# Mutating a nanobody against a bacterial ferredoxin-type domain

The starting design was a 119-residue nanobody modelled against a bacterial 4Fe-4S ferredoxin-type domain-containing protein. Every structure and every change in binding described here was computed, and none was measured at the bench.

Target sequence: MQLKMPWIDRALCKRELDCKAALNCKKKAFHVQPASMDEPGLAAEFPLIDLEECKRCGDCEKACANHAVKMI

Starting nanobody: QVKLEESGGGLVQAGRSLRLSCAASEHLSSDYMVGWFRQAPGKERESVAVILGRRGTTSYADSVKGRFTISRDNAKKTLYLQMNSLKPEDTAVYYCAALRRLYIDDASWGQGTQVTVSS

Folding the sequences together gives this model.
Amino acid sequence: MQLKMPWIDRALCKRELDCKAALNCKKKAFHVQPASMDEPGLAAEFPLIDLEECKRCGDCEKACANHAVKMI
Amino acid sequence: QVKLEESGGGLVQAGRSLRLSCAASEHLSSDYMVGWFRQAPGKERESVAVILGRRGTTSYADSVKGRFTISRDNAKKTLYLQMNSLKPEDTAVYYCAALRRLYIDDASWGQGTQVTVSS
Repeated sequence: MQLKMPWIDRALCKRELDCKAALNCKKKAFHVQPASMDEPGLAAEFPLIDLEECKRCGDCEKACANHAVKMI
Repeated sequence: QVKLEESGGGLVQAGRSLRLSCAASEHLSSDYMVGWFRQAPGKERESVAVILGRRGTTSYADSVKGRFTISRDNAKKTLYLQMNSLKPEDTAVYYCAALRRLYIDDASWGQGTQVTVSS
């Protein structure tokens, strides 16, 4: 099995509050936070991944419809 | 901006060893993932060995596990890859990389060093 970790391509990431990669991470290692709770049309911050919690399962790559997460 | 410089590549016979070095221009904090990657002709770049996060946990590709050892010397700001029992399929350009937060667009890469393993 190849060594692969999740990488985020910020050019493809749409910064969605309901980011499917984050919602589907069973270890809760893929984190998305709102940029502001008070602003209409709010985008999330770019995701952060806690590599110490991440089990490199690849679910985040499969869940991201924007193809912004790559297992490399 | 971190600058990385690889060295130690070359042509070697199968079964022999090489040690790659990667010198960093500045100290890399625990926020960085650092590691070695490789790219063979016509193939995608792949991870070989990495040092993760604050605890410094190492992980290896299955194809190199038990043969390659990643290490670092923080005083010298240098990352190493000891490559033992080399095989022709290890032939590739080897890159060191450092990146914070795993953003592809924010990675610092070295220039690459060629490793060629003859049978």

Residues are numbered sequentially along each chain, not by an antibody scheme. The binder's CDR3 lay along the target's strand from M5 to I8, with L102 and I104 hydrogen bonded, backbone to backbone, to target I8. Binder Y103 rested against target I8, R10 and F46, and binder D105 formed a salt bridge with R10. In CDR2, V50 and L52 covered target M5, while R54 and R55 paired with target E52. Framework residues F37 and W109 met target W7.

Each trial was built on the best design so far, called the parent, and compared with it.

## Trial 1

With V to D at position 50, predicted affinity fell far below the parent's. This CDR2 valine had sat against target L3 and M5, and the variant could not be placed reliably on the target. Burying a carboxylate between hydrophobic side chains was probably too costly.

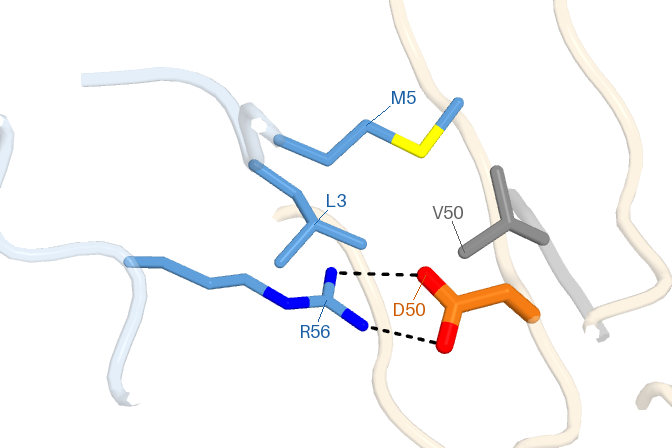
V to D at position 50 near target L3, M5 and R56, with the old side chain gray, the new one orange and target residues blue. Dashes in these pictures mark polar contacts in a single prediction; some don't hold up in repeat predictions, and the text doesn't count them.

## Trial 2

Carrying Y to F at position 32 and L to S at position 99, the binder was predicted to outperform the parent by a wide margin, and it became the new parent. Neither residue at CDR1 position 32 touched the target consistently, and S99 in CDR3 met target W7 as the leucine had. New contacts appeared elsewhere, between binder L52 and target L51 and between binder L102 and target M5 and W7. The loops may have settled more closely, but neither mutation could be credited alone.

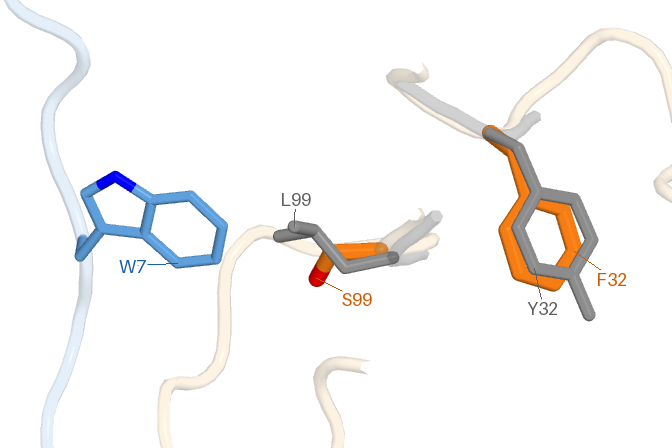
L to S at position 99 and Y to F at position 32, with target W7.

## Trial 3

Changing S to R at position 59 improved predicted recognition of the target, and the mutation was kept. The CDR2 serine had only grazed target L3 and R56, whereas the arginine lay against both. Binder R54 also gained a salt bridge to target D50. The added reach apparently outweighed the cost of bringing two positive charges together.

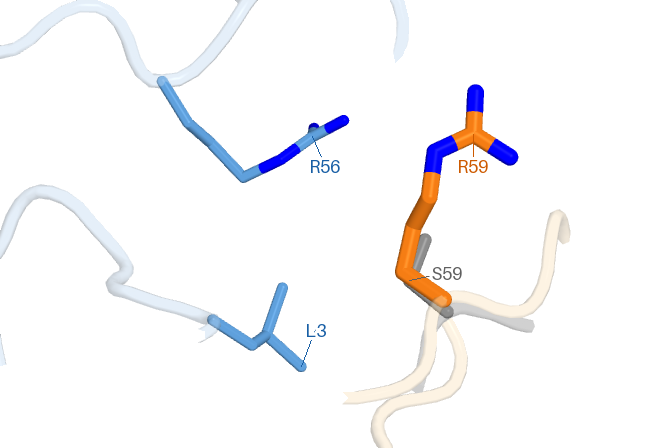
S to R at position 59, with target L3 and R56.

## Trial 4

R to G at position 55, together with Y to D at position 103, left the modelled hold on the target much looser. No dependable binding arrangement emerged. Glycine could not reproduce the salt bridges from binder R55 to target E52 and E53, and aspartate was a poor substitute for a ring lying against target I8, R10 and F46. Either loss might have been enough.

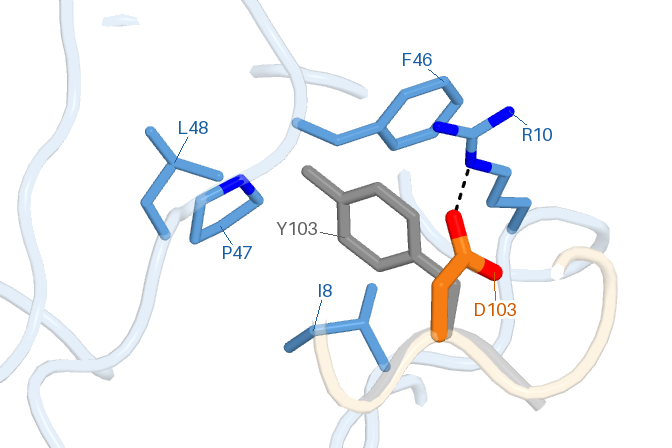
Y to D at position 103, with target I8, R10, F46, P47 and L48.

## Trial 5

R to K at position 55 and Y to P at position 103 made the binder far less sticky in the prediction. Its placement was again uncertain, even though lysine preserved the positive charge. Proline removed the aromatic ring and the means of donating a hydrogen bond to the backbone of target P47. That cast suspicion on the loss of binder Y103, without clearing the lysine.

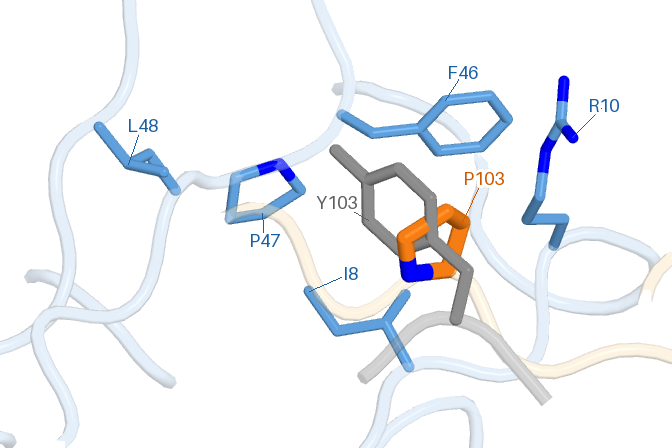
Y to P at position 103, with target I8, R10, F46, P47 and L48.

## Trial 6

With I to P at position 104, computed affinity dropped sharply. The isoleucine had touched target W7, I8 and D9 and paired with the backbone of I8, but proline retained only the W7 contact. Proline has no amide hydrogen to donate, which probably broke the pairing between CDR3 and the target strand.

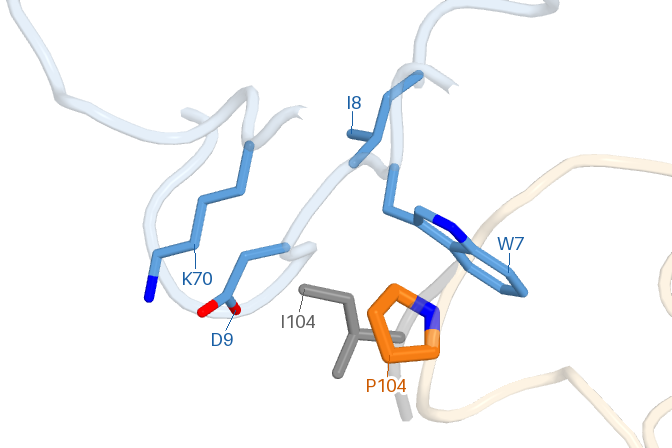
I to P at position 104, with target W7, I8, D9 and K70.

## Trial 7

A binder with L to P at position 52 and I to L at position 104 was predicted to underperform the parent. Binder P52 still met target L51 but no longer M5 or E52. Binder L104 kept the backbone bond to target I8, although its side chain exchanged contact with I8 for K70. The cost could have come from a constrained CDR2, the differently branched side chain in CDR3, or both.

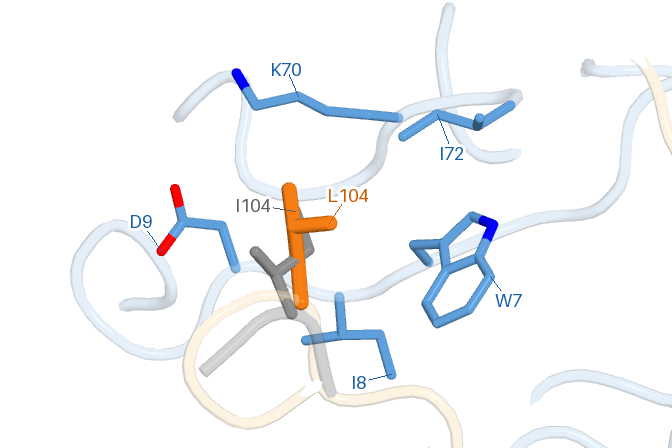
I to L at position 104, with target W7, I8, D9, K70 and I72.

## Trial 8

When L to V at position 52 was made alone, predicted recognition stayed about the same, and the parent was retained. Valine also kept target L51 while giving up M5 and E52, so the leucine's longer reach seemed dispensable. CDR2 may have compensated, since binder R54 gained a backbone hydrogen bond to target E52 and binder T57 came against that residue.

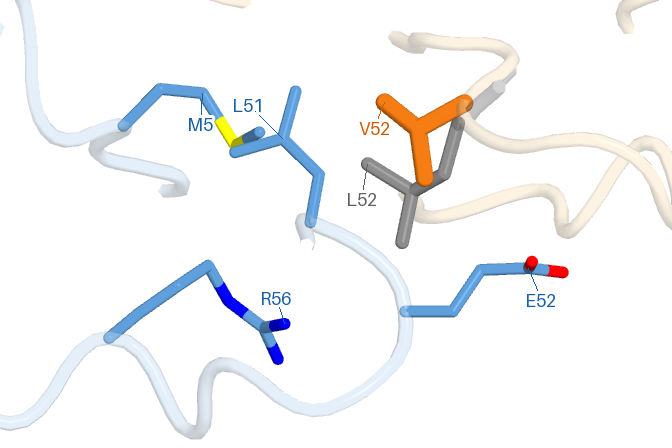
L to V at position 52, with target M5, L51, E52 and R56.

## Trial 9

R to Y at position 101 with L to V at position 102 loosened the predicted hold. Binder Y101 lay against target L48, as the arginine had. The shorter V102 preserved the backbone bond to target I8 and the contacts with W7 and L51, but lost M5 and P6. Giving up that surface without finding another may have mattered, though the tyrosine's share was unknown.

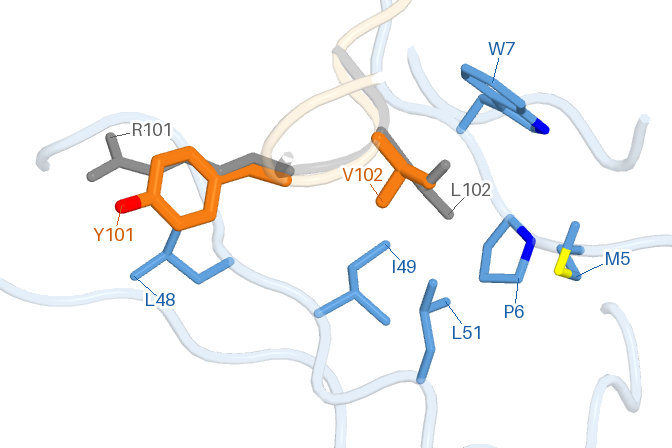
L to V at position 102 and R to Y at position 101, with target M5, P6, W7, L48, I49 and L51.

## Trial 10

L to A at position 102 and D to L at position 105 rendered the binder much less sticky, as modelled. It found no convincing position on the target. Alanine removed most of a side chain that had covered target M5, P6, W7 and L51, while leucine removed the charge that paired with target R10. Both losses were plausible causes.

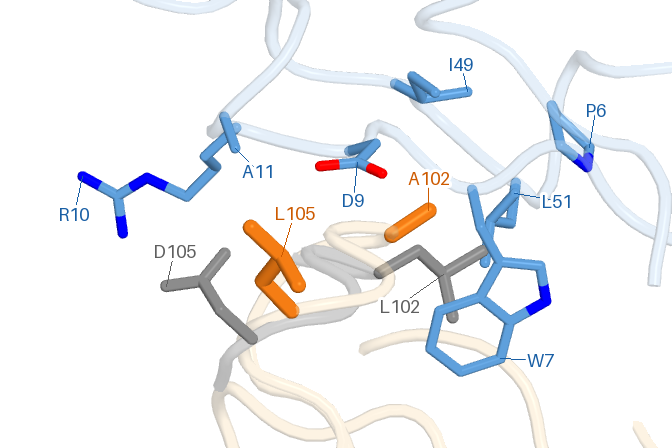
L to A at position 102 and D to L at position 105, with target P6, W7, D9, R10, I49 and L51.

## Trial 11

With L to T at position 52 and R to K at position 54, predicted affinity decreased. Binder T52 touched only target L51, much as valine had. Binder K54 made no lasting contact where arginine had bridged to target D50 and E53, and binder R55 lost its bridge to E53 too. Lysine may have been less able to span the acidic patch, although the more polar threonine could also have contributed.

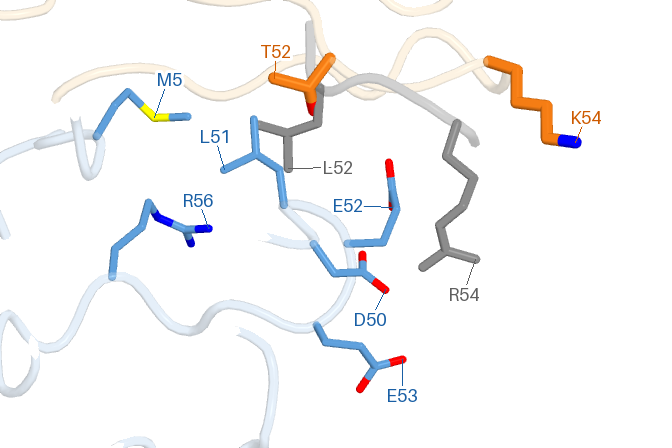
L to T at position 52 and R to K at position 54, with target M5, D50, L51, E52, E53 and R56.

## Trial 12

The binder bearing L to V at position 52 and L to P at position 102 was predicted to outperform the parent, and both mutations were carried forward. Because the valine alone had been neutral, the gain pointed to the proline. Binder P102 kept a backbone bond to target I8, presumably through its carbonyl, and now lay against I8, L48 and I49 instead of M5, P6, W7 and L51. Binder F32 came into contact with target W7, I49 and L51, as though the compact proline had made room for it.

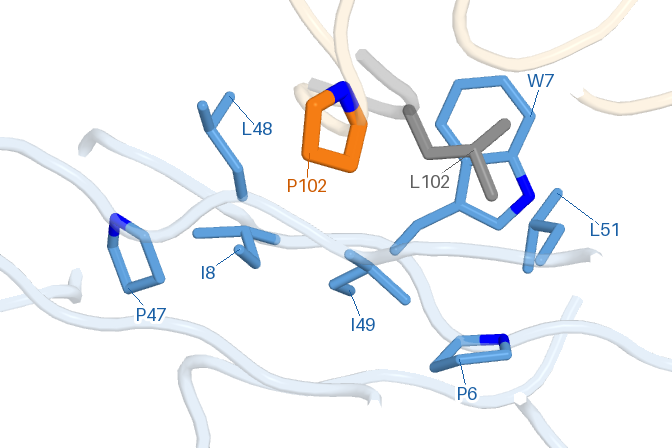
L to P at position 102, with target P6, W7, I8, P47, L48, I49 and L51.

## Trial 13

On making P to W at position 102 and I to V at position 104, predicted recognition deteriorated badly. Both backbone bonds to target I8 survived. Binder W102, however, lay on target M5, W7 and L51, and binder F32 lost its contacts, suggesting competition for the same surface. The shorter V104 also failed to reach target I72, which the parent's isoleucine touched.

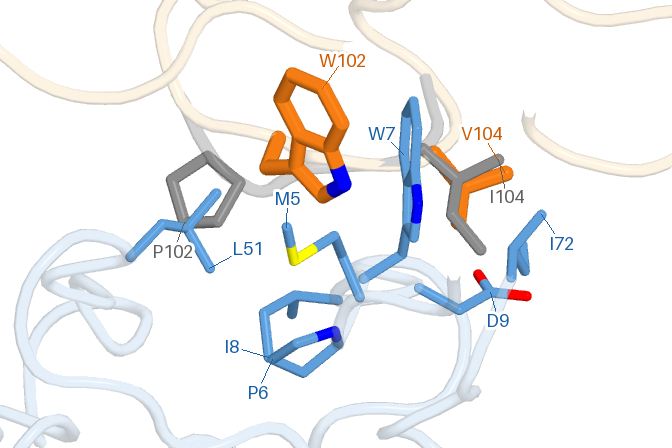
P to W at position 102 and I to V at position 104, with target M5, P6, W7, I8, D9, L51 and I72.

## Trial 14

R to G at position 59 and I to R at position 104 left the computed hold far looser. The model gave no trustworthy complex. Glycine removed the side chain that had touched target L3 and hydrogen bonded to the backbone of target L51. Arginine introduced a long, charged group where isoleucine had fitted against target W7, I8 and I72. Their effects could not be separated.

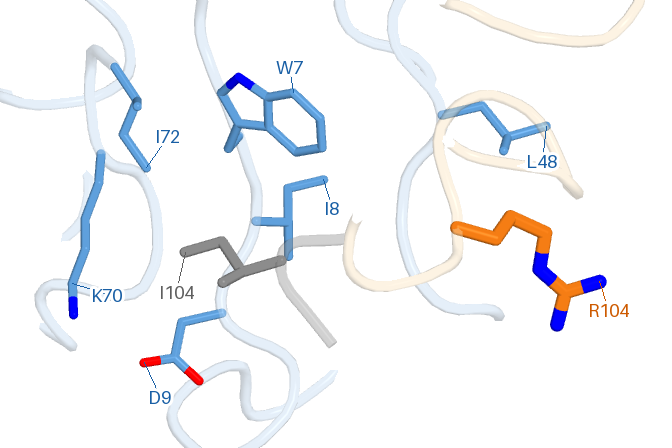
I to R at position 104, laid onto the earlier design's pose, with target W7, I8, D9, L48, K70 and I72.

## Trial 15

G to P at position 53 made the binder far less sticky by prediction. The CDR2 glycine had scarcely reached target E52. Proline touched target L51, and its neighbours gained contacts with E52, but binder F32 came away from target W7, I49 and L51. The loop probably needed glycine's small size or backbone freedom to leave F32 seated.

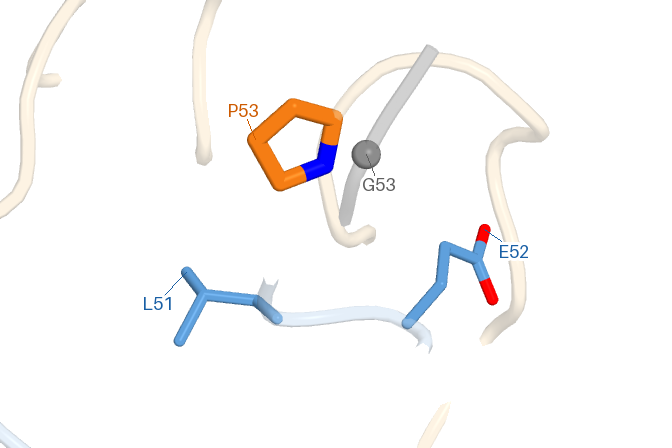
G to P at position 53, with target L51 and E52.

## Trial 16

With P to N at position 102 and I to V at position 104, expected affinity was lower than the parent's. Binder N102 added a hydrogen bond to the backbone of target P6 and touched W7 and L51, but binder F32 again lost its contacts and V104 again missed target I72. The penalty was milder than with tryptophan beside the same valine, perhaps because asparagine crowded the site less.

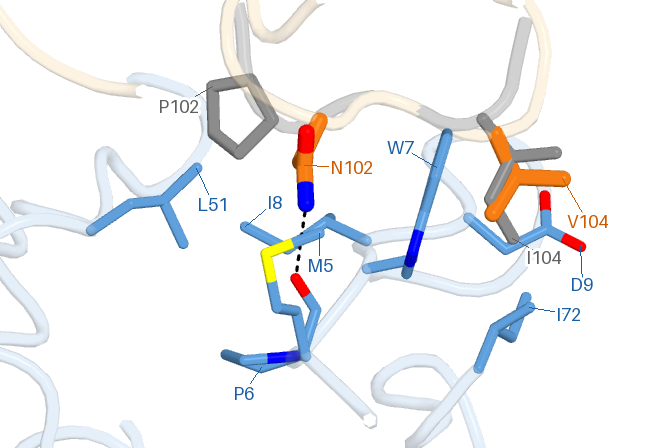
P to N at position 102 and I to V at position 104, with target M5, P6, W7, I8, D9, L51 and I72.

## Trial 17

The binder with R to L at position 59 was predicted to perform like the parent, which was retained. Leucine lay against target L3 and R56, giving up the hydrogen bond to the backbone of target L51 but also avoiding the repulsion from R56. Together with the earlier gain over serine, this suggested that bulk mattered more here than charge.

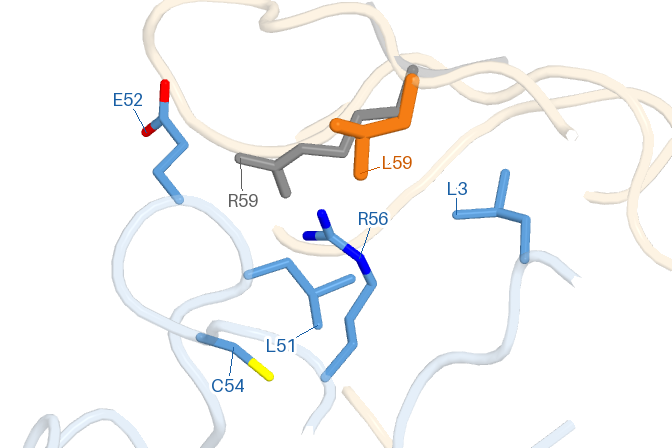
R to L at position 59, with target L3, L51, E52, C54 and R56.

## Trial 18

When F to Y at position 32 and R to K at position 55 were made, predicted recognition suffered greatly. Binder K55 still touched target E52, but Y32 held none of the phenylalanine's contacts with target W7, I49 and L51. Binder P102 also lost its packing against target I8. The added hydroxyl may have been unwelcome on that hydrophobic patch, though a cost from lysine could not be excluded.

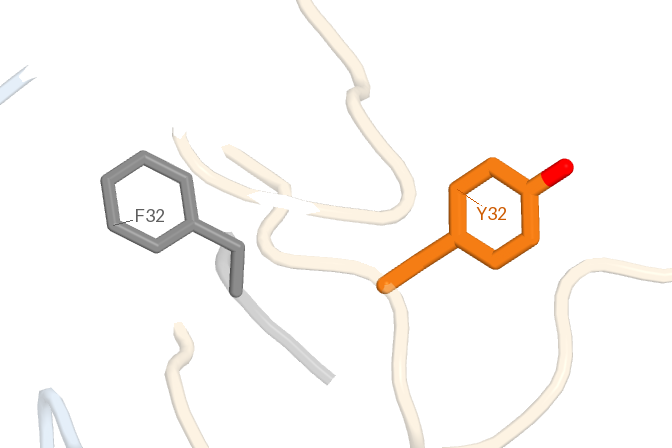
F to Y at position 32, with the old binder laid onto the new pose and no target residue close enough to be drawn.

## Trial 19

F to Y at position 32 with P to L at position 102 left the predicted hold looser than the parent's. Binder L102 returned to target M5, P6, W7 and L51, while Y32 made no stable contact. The penalty was smaller than in trial 18, possibly because leucine covered some of the surface the ring had vacated.

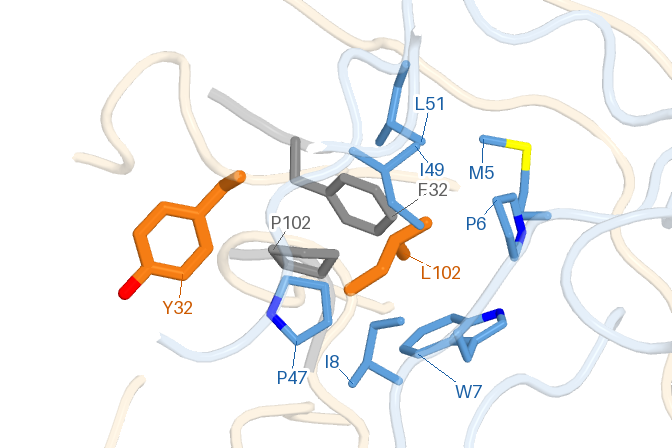
P to L at position 102 and F to Y at position 32, with target M5, P6, W7, I8, P47, I49 and L51.

## The final design

The best design was the one from trial 12, predicted to bind far better than the start and modelled with a confident interface. It carried Y to F at position 32, L to V at position 52, S to R at position 59, L to S at position 99 and L to P at position 102.

Final nanobody: QVKLEESGGGLVQAGRSLRLSCAASEHLSSDFMVGWFRQAPGKERESVAVIVGRRGTTRYADSVKGRFTISRDNAKKTLYLQMNSLKPEDTAVYYCAASRRPYIDDASWGQGTQVTVSS

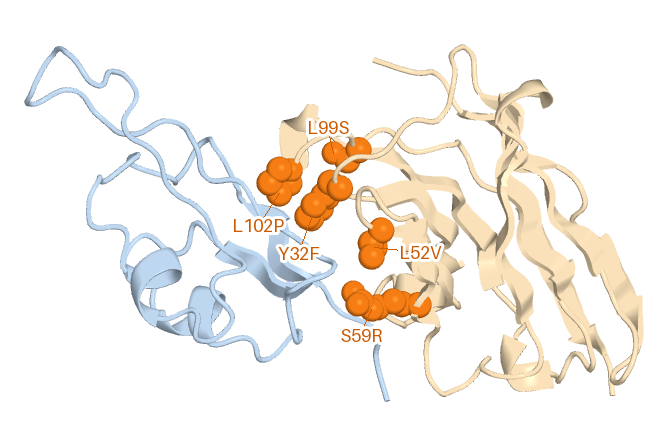
The whole final complex, with the target pale blue, the binder pale orange and side chains that differ from the start as orange spheres.

## What the target wants from a binder

The predictions favored a CDR3 paired with the backbone of target I8 through binder positions 102 and 104. Proline suited 102 and appeared to let binder F32 cover target W7, I49 and L51. Position 104 did best as isoleucine, with its amide hydrogen available and its side chain reaching target W7 and I72. Binder Y103 and D105 met the region around target R10 and looked worth keeping, although each was changed only alongside another residue.

In CDR2, the predictions favored a hydrophobic residue at 50 against target M5, leucine or valine at 52 against target L51, glycine at 53, and arginine or leucine at 59 against target L3. On the evidence of paired mutations, arginine was the safer choice at 54 and 55, facing the acidic loop around target E52.

The clearest things to avoid were aspartate at binder position 50 and proline at 53 or 104. Once F32 was seated, every variant that dislodged or replaced it was predicted to bind less well, even when it gained contacts elsewhere.